The target is a phospholipase A2 from Didymodactylos carnosus, possibly a single domain of the protein: MYRPITDEMYLDFTHSRHFFQFGIMILSETHRNPLDYNDYGCHCGANRYSIQQEPLDDVDKCCQQHDLCYKQCTNVQIPQPSRYVYKATVVLNDIVCKDDQNTCGYKICMCDKQAAECFGKSKYNAEYKNYDIKKCTP

The starting binder is a nanobody (VHH) of 118 residues: QVQLVESGGGLVQAGGSLRLSCAASGSTNRIDDYGWYRQAPGKQRDFLAVIMVTGTALYADSVKGRFTISRDNAKNTAYLQMNSLKVEDTAVYYCAAEDEDDDDVIYWGQGTQVTVSS

Here is the predicted structure of the unmutated complex.
């Protein structure tokens, strides 16, 4: 059974910044600590764009797709998604990206939404938390 | 640069209450979000609550109904009121904040120890 973060039908988190915006989405979709999805496997975490290792599991694959998704709007070498401020709400347990669909704000928001939903449908494997990225070799 | 200082931790009996404070200083920017986290020995840091500039608050299921996050924007301070404390709430409690700047910087305090005895 899916539950919203606040048990409210509506939450506006447009005024939060990117770290908390993505965290709110993750909490909403998984009911897990959002930090559980940081430094996980080979693809979840900062500066993972050059890693070519196959994802270790479904959560790690969600992160790989998330990193690729950001490339729609960012320089391919160093994506900086926080430069694309976005407006978002939760309505009836659905994350809604509010910006014009032609903007990078909308596209980055949709990347975060898709990753959060992907996490929610995937088994979490605690052994991959703080995985040694030196083992992430093709 | 934003500096966060937590205070109000200490020793309390199970069933008791504590109020933590998180004072932000060193920035002319508005703090958009404050969050509270905790870390027990041998565990990773765990999310507890976040409060937005609008006053909207969200809670982890483990603390909903027992903990209340609030903020005083004039004082650049966030609070965590913790009621009905349990031994399993024993941890170092950390404040986090993000200001209105678009630089992907999140600020963390040094933490305050909370110990709940039976």
């Amino acid at each position: 059974m899916y539950r919203p973060i606040t048990d409210e039908m509506y939450l506006d988190f447009t005024h939060s910044r990117h770290f908390f915006q993505f965290g709110i989405m993750i909490l909403s979709e998984t009911h897990r600590n959002p930090l559980d999805y940081n430094d996980y496997g080979c693809h979840c975490g900062a500066n993972r764009y050059s890693i070519q290792q196959e994802p270790l599991d479904d959560v790690d694959k969600c992160c790989q797709q998330h990193d690729l998704c950001y490339k729609q709007c960012t320089n391919v070498q160093i994506p900086q998604p926080s430069r694309y401020v976005y407006k978002a709400t939760v309505v009836l347990n659905d994350i809604v990206c509010k910006d014009d669909q032609n903007t990078c704000g909308y596209k980055i928001c949709m990347c975060d939404k898709q990753a959060a939903e992907c996490f929610g449908k995937s088994k979490y494997n605690a052994e991959y938390k703080n995985y040694d990225i030196k083992k992430c070799t093709p | 640069q934003v500096q966060l200082v937590e205070s109000g931790g200490g020793l309390v009996q199970a069933g008791g209450s504590l109020r933590l404070s998180c004072a932000a200083s060193g920035s002319t920017n508005r703090i958009d979000d404050y969050g509270w986290y905790r870390q027990a020995p041998g565990k990773q840091r765990d999310f507890l609550a976040v409060i937005m500039v609008t006053g909207t608050a969200l809670y982890a299921d483990s603390v909903k109904g027992r903990f209340t996050i609030s903020r005083d924007n004039a004082k650049n301070t966030a609070y965590l009121q913790m009621n009905s404390l349990k031994v399993e709430d024993t941890a170092v409690y950390y404040c986090a904040a993000e200001d209105e700047d678009d630089d992907d910087v999140i600020y963390w305090g040094q933490g305050t120890q909370v110990t709940v005895s039976s």

The site lies mostly near the target's N-terminus. It includes a strand bearing Tyr10, Leu11 and Asp12, a loop from Phe13 to Arg17, and a largely hydrophobic helical surface formed by Phe19, Phe20, Ile24 and Leu27, with Asn33, Pro34 and Leu35 beyond. The nanobody meets it with all three CDR loops and part of its framework. Residues are numbered sequentially along each chain, not by an antibody scheme.

All structures and binding effects described here are computed, and none has been measured. Each variant is made from, and compared with, the best design so far, called the reference.

If threonine 56 is mutated to glutamine in CDR2, the binder is predicted to bind far better. Thr56 only grazes the target's Leu11, whereas Gln56 rests against it and hydrogen-bonds to the backbone of Tyr10 and Asp12. The longer side chain seems to bring its amide within reach of the strand's main chain. Elsewhere the binder gains contacts with His15, Ile24 and Glu8, while its Asp33 loses a hydrogen bond to the Arg17 backbone. This variant becomes the reference.

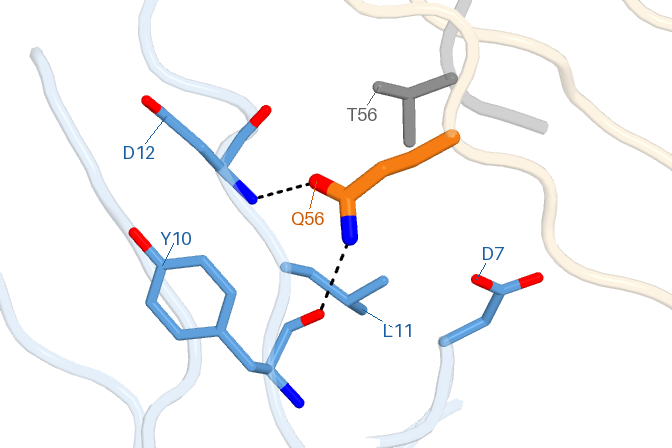
Threonine 56 to glutamine beside target Tyr10, Leu11 and Asp12, with the old side chain gray, the new one orange and target residues blue. Throughout, dashed lines are the polar contacts of just the one model drawn; the description keeps to bonds found in a majority of the models.

Introduced into the reference, aspartate 33 to proline in CDR1 produces a large loss in predicted binding. Asp33 hydrogen-bonds to the target's Ser16 and lies against Phe20; with proline, the binder cannot be placed reliably. Proline cannot supply that side-chain bond, and its ring may also distort the loop.

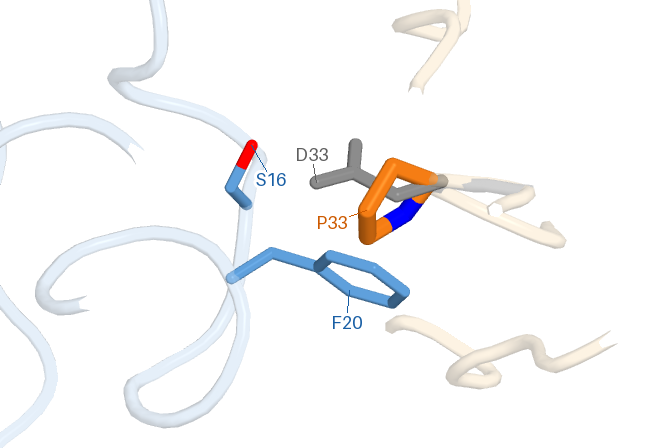
Aspartate 33 to proline, overlaid on the reference pose, with target Ser16 and Phe20.

For arginine 30 to tyrosine, also in CDR1, the model expects binding to hold. Arg30 merely brushes the target's His15, and Tyr30 finds no lasting partner, which suggests a peripheral position. The reference is kept.

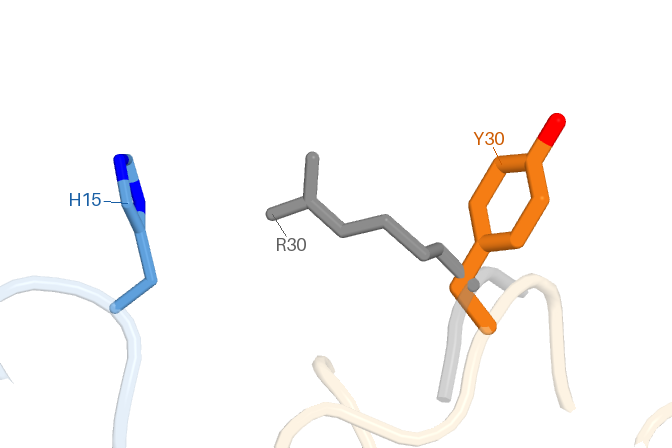
Arginine 30 to tyrosine, with target His15.

If aspartate 32 is changed to serine, the binder is expected to bind about equally well. Asp32 leans on the target's His15, while the shorter serine only skims His15, Ser16 and Arg17. Neither that contact nor the negative charge appears essential, but the mutation is not adopted.

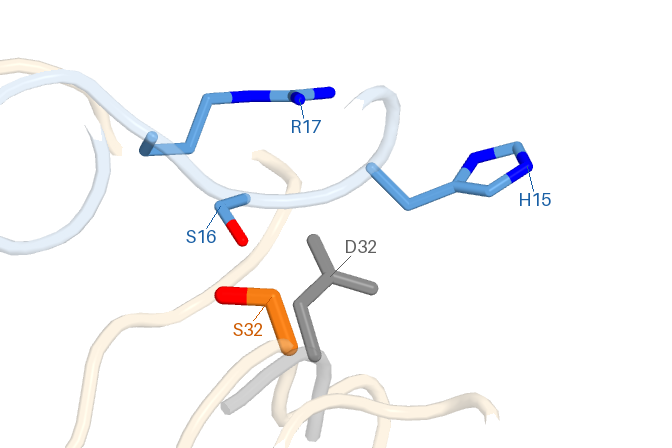
Aspartate 32 to serine, with target His15, Ser16 and Arg17.

Glycine 35 to valine, at the end of CDR1, produces a large loss in predicted binding. Gly35 makes only faint contact with the target's Phe20, and valine presses directly against the ring. However, the binder's Val50 loses its own contact with Phe20, and Glu98 loses a hydrogen bond to the Phe19 backbone. The space above the glycine is probably needed to seat Phe20, so an added hydrophobic contact comes at the expense of others.

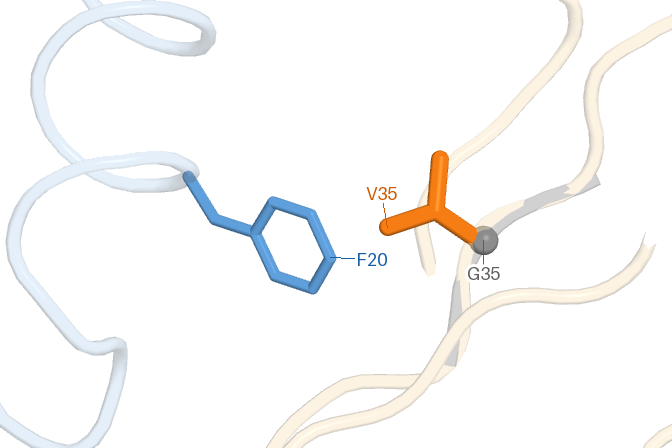
Glycine 35 to valine, with target Phe20.

For glycine 35 to leucine, the model expects binding to fall sharply. No dependable arrangement of the complex emerges, consistent with a still larger side chain crowding the target's Phe20.

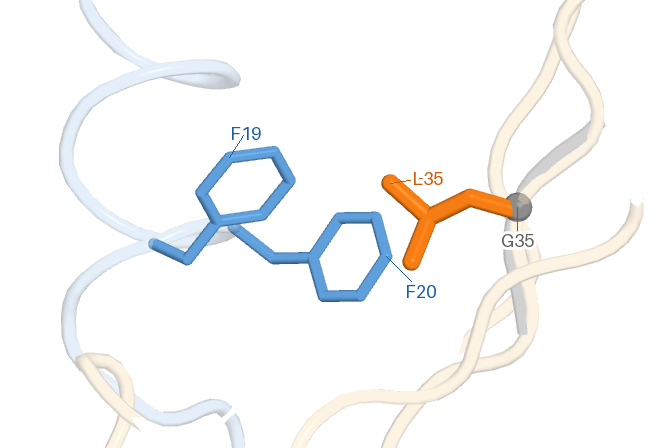
Glycine 35 to leucine, overlaid on the reference pose, with target Phe19 and Phe20.

If aspartate 33 is replaced by tyrosine, the binder is predicted to bind far worse. Tyr33 lies against the target's Phe20, Gln21 and Ile24 and hydrogen-bonds to Gln21, but the bond to Ser16 is gone. The binder also shifts, giving up contacts with Phe13, His15 and Lys129. The ring's new interactions apparently do not repay this displacement.

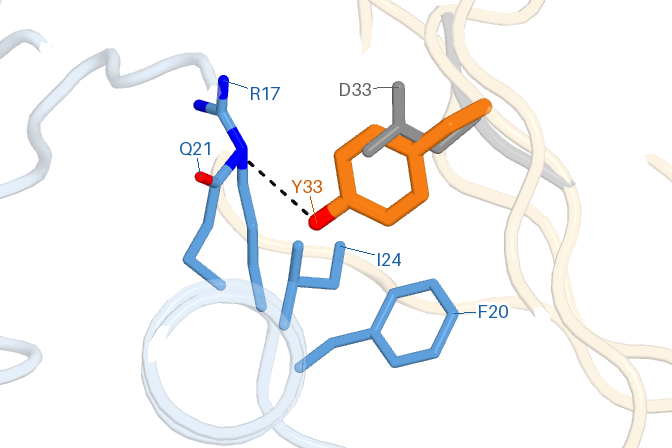
Aspartate 33 to tyrosine, with the reference overlaid on the new pose, beside target Arg17, Phe20, Gln21 and Ile24.

Introduced into the reference, aspartate 33 to valine produces a clear loss in predicted binding. Valine keeps the contact with the target's Phe20 but cannot hydrogen-bond to Ser16. The binder again moves, and its Tyr37 and Val50 part from the target's Leu35 and Phe20, respectively. Proline, tyrosine and valine all forfeit the Ser16 bond, which suggests that it helps hold the binder in register.

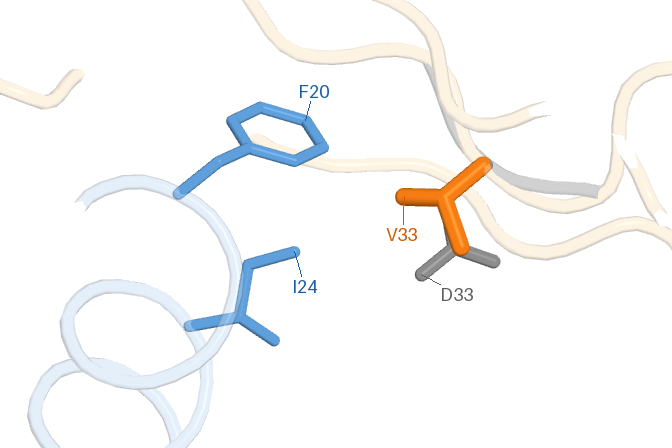
Aspartate 33 to valine, with the reference overlaid on the new pose, beside target Phe20 and Ile24.

For valine 50 to glycine in CDR2, the model expects a steep fall in binding. Val50 sits against the target's Phe20, and without it the binder's placement becomes uncertain. Removing the side chain probably strips away part of the ring's hydrophobic seat.

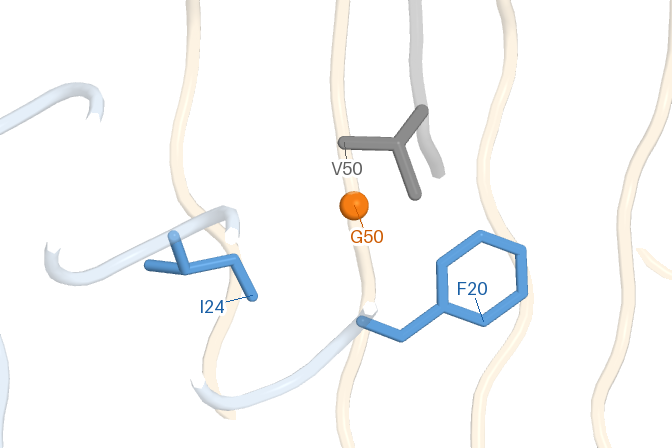
Valine 50 to glycine, with target Phe20 and Ile24.

If glycine 35 to aspartate is combined with aspartate 102 to leucine in CDR3, the binder is predicted to bind far worse. The original residues only graze the target's Phe20 and Ser82, respectively, and the variant yields no trustworthy complex. A carboxylate beside Phe20 is a plausible cause, given the other results at position 35, but the two effects cannot be separated.

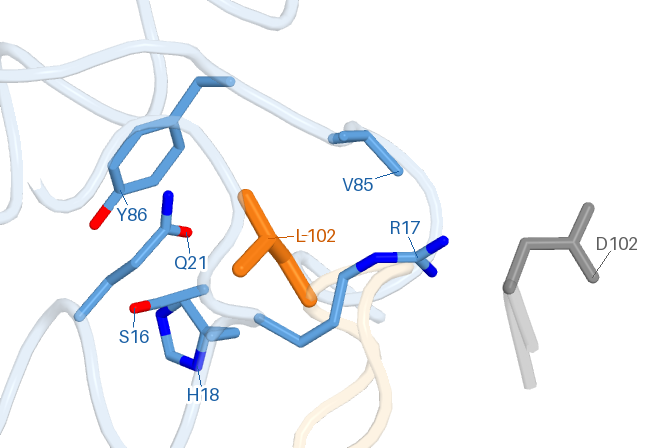
Aspartate 102 to leucine, overlaid on the reference pose, with target Ser16, Arg17, His18 and Gln21.

Valine 50 to tyrosine produces a large loss in predicted binding. The snug contact of valine with the target's Phe20 gives way to a complex that cannot be modelled with confidence. Together with the glycine variant, this suggests that position 50 needs enough bulk to meet the ring but has no room for an aromatic group.

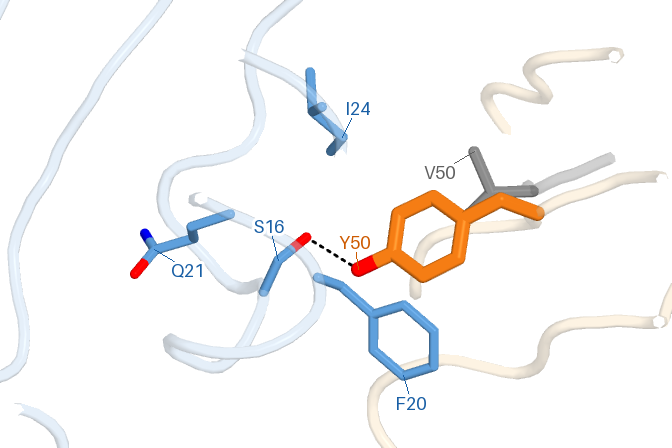
Valine 50 to tyrosine, with target Ser16, Phe20, Gln21 and Ile24.

For methionine 52 to leucine in CDR2, the model expects binding to rise. Met52 touches the target's Phe13 and Ile24; Leu52 keeps Phe13 and exchanges Ile24 for Leu11, the residue that the binder's Gln56 also meets. A branched, less flexible side chain may fit this hydrophobic patch better, although the binder's Asp32 loses its contact with His15. The variant becomes the reference.

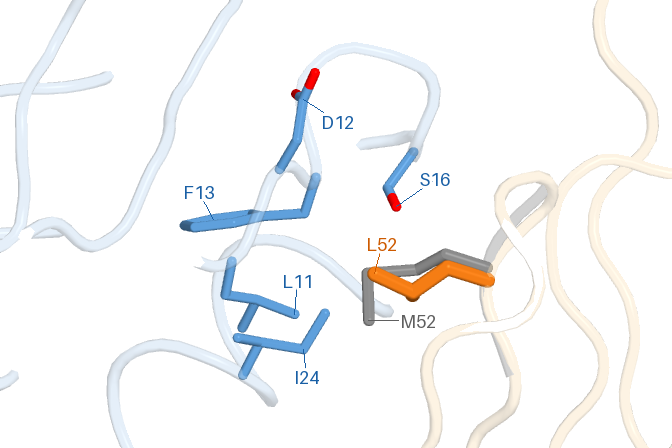
Methionine 52 to leucine, with target Leu11, Phe13 and Ile24.

If leucine 58 to alanine in CDR2 is made together with alanine 97 to valine in CDR3, the binder is predicted to bind better. Leu58 lies against the target's Leu11, Ile24 and Leu27, whereas alanine barely reaches Leu11 and Leu27. Position 97 only brushes Phe20 with either residue. The binder's Glu98 trades a hydrogen bond to the Arg17 backbone for one to the Phe20 backbone, and its Tyr37 withdraws from Phe19 and Phe20. These contacts do not readily explain the gain, and neither mutation can be credited alone. Both are carried into the new reference.

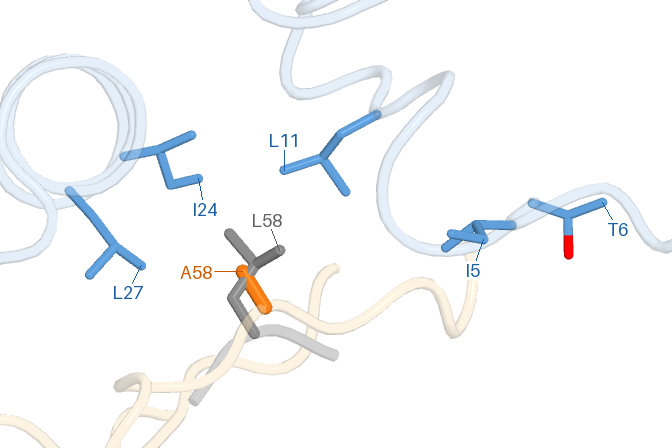
Leucine 58 to alanine, with target Leu11, Ile24 and Leu27.

Introduced into this reference, isoleucine 106 to leucine in CDR3 produces no net change in predicted binding. Leucine keeps the contact with the target's Phe19 and adds Phe20. Nearby CDR3 residues gain backbone hydrogen bonds with Arg17 and Phe19, while the binder's Val53 loses His15. Either aliphatic side chain seems adequate, and isoleucine is retained.

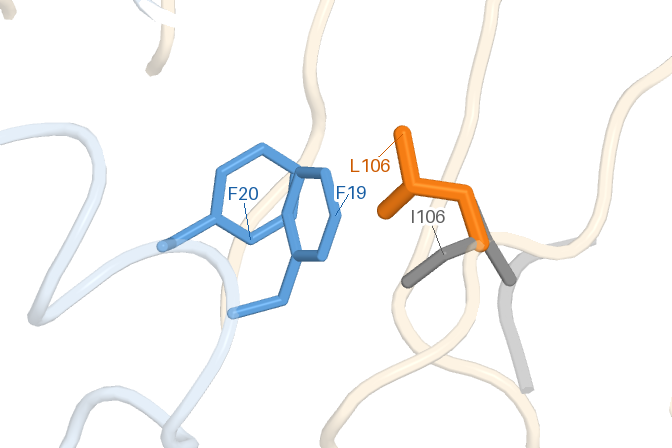
Isoleucine 106 to leucine, with target Phe19 and Phe20.

For glycine 35 to serine together with isoleucine 106 to glutamate, the model expects binding to fall sharply. The binder no longer settles into a reliable position. Serine adds a polar side chain beside the target's Phe20, and glutamate replaces a hydrophobic partner of Phe19 with a charge; either or both could be responsible.

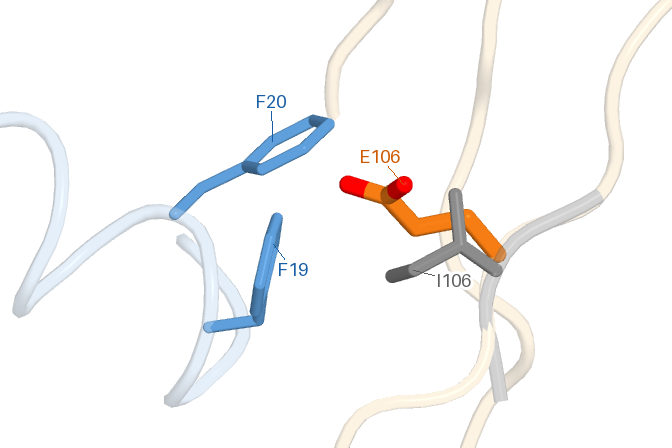
Isoleucine 106 to glutamate, with target Phe19 and Phe20.

If glutamate 100 is mutated to tryptophan in CDR3, the binder is expected to bind about as well as before. Both residues hydrogen-bond to the target's Arg17 through their backbone, which may explain the tolerance. The indole also lies against Arg17, and the binder's Tyr37 regains Phe19, without evident benefit. The reference is unchanged.

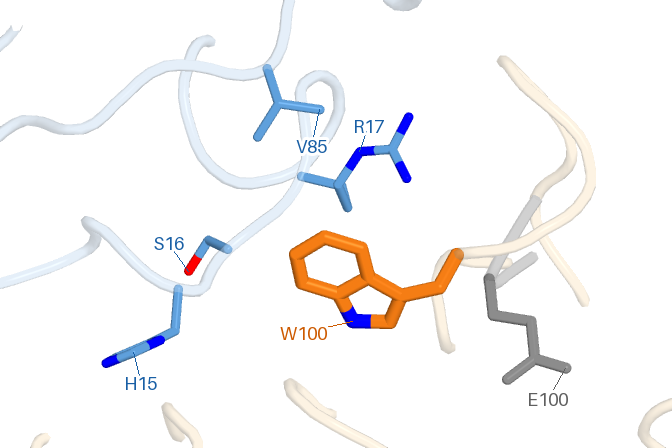
Glutamate 100 to tryptophan, with target His15, Ser16, Arg17 and Val85.

The best design overall carries threonine 56 to glutamine, methionine 52 to leucine, leucine 58 to alanine and alanine 97 to valine. It is predicted to bind far better than the starting nanobody, with a confidently modelled interface. Its sequence is: QVQLVESGGGLVQAGGSLRLSCAASGSTNRIDDYGWYRQAPGKQRDFLAVILVTGQAAYADSVKGRFTISRDNAKNTAYLQMNSLKVEDTAVYYCAVEDEDDDDVIYWGQGTQVTVSS

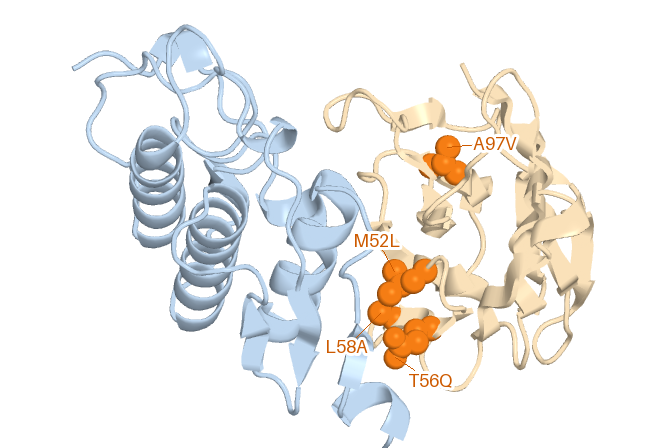
The final complex, with the target pale blue, the binder pale orange and side chains that differ from the start as orange spheres.

The predictions favor a binder that cradles the target's Phe20 without crowding it, using glycine at position 35, a compact hydrophobic valine at 50, and an aspartate at 33 that also hydrogen-bonds to Ser16. Along the target's strand, they favor glutamine at 56 to reach the Tyr10 and Asp12 backbone, and leucine at 52 to cover Leu11 and Phe13. Isoleucine or leucine at 106 suits Phe19, and Ala58 and Val97 are supported only as a pair.

Other modelled contacts go untested by mutation. The binder's Glu98 hydrogen-bonds to the target backbone from His18 to Phe20, its Asp103 and Lys64 form salt bridges with Arg17 and Glu8, and its framework Tyr37 and Arg45 to Phe47 hold the region from Asn33 to Leu35. Binder positions 30, 32 and 100 tolerate the substitutions tried. The changes to avoid, on these predictions, are adding a side chain at 35, removing or greatly enlarging the one at 50, and giving up the Ser16 hydrogen bond at 33, even in exchange for more hydrophobic contact.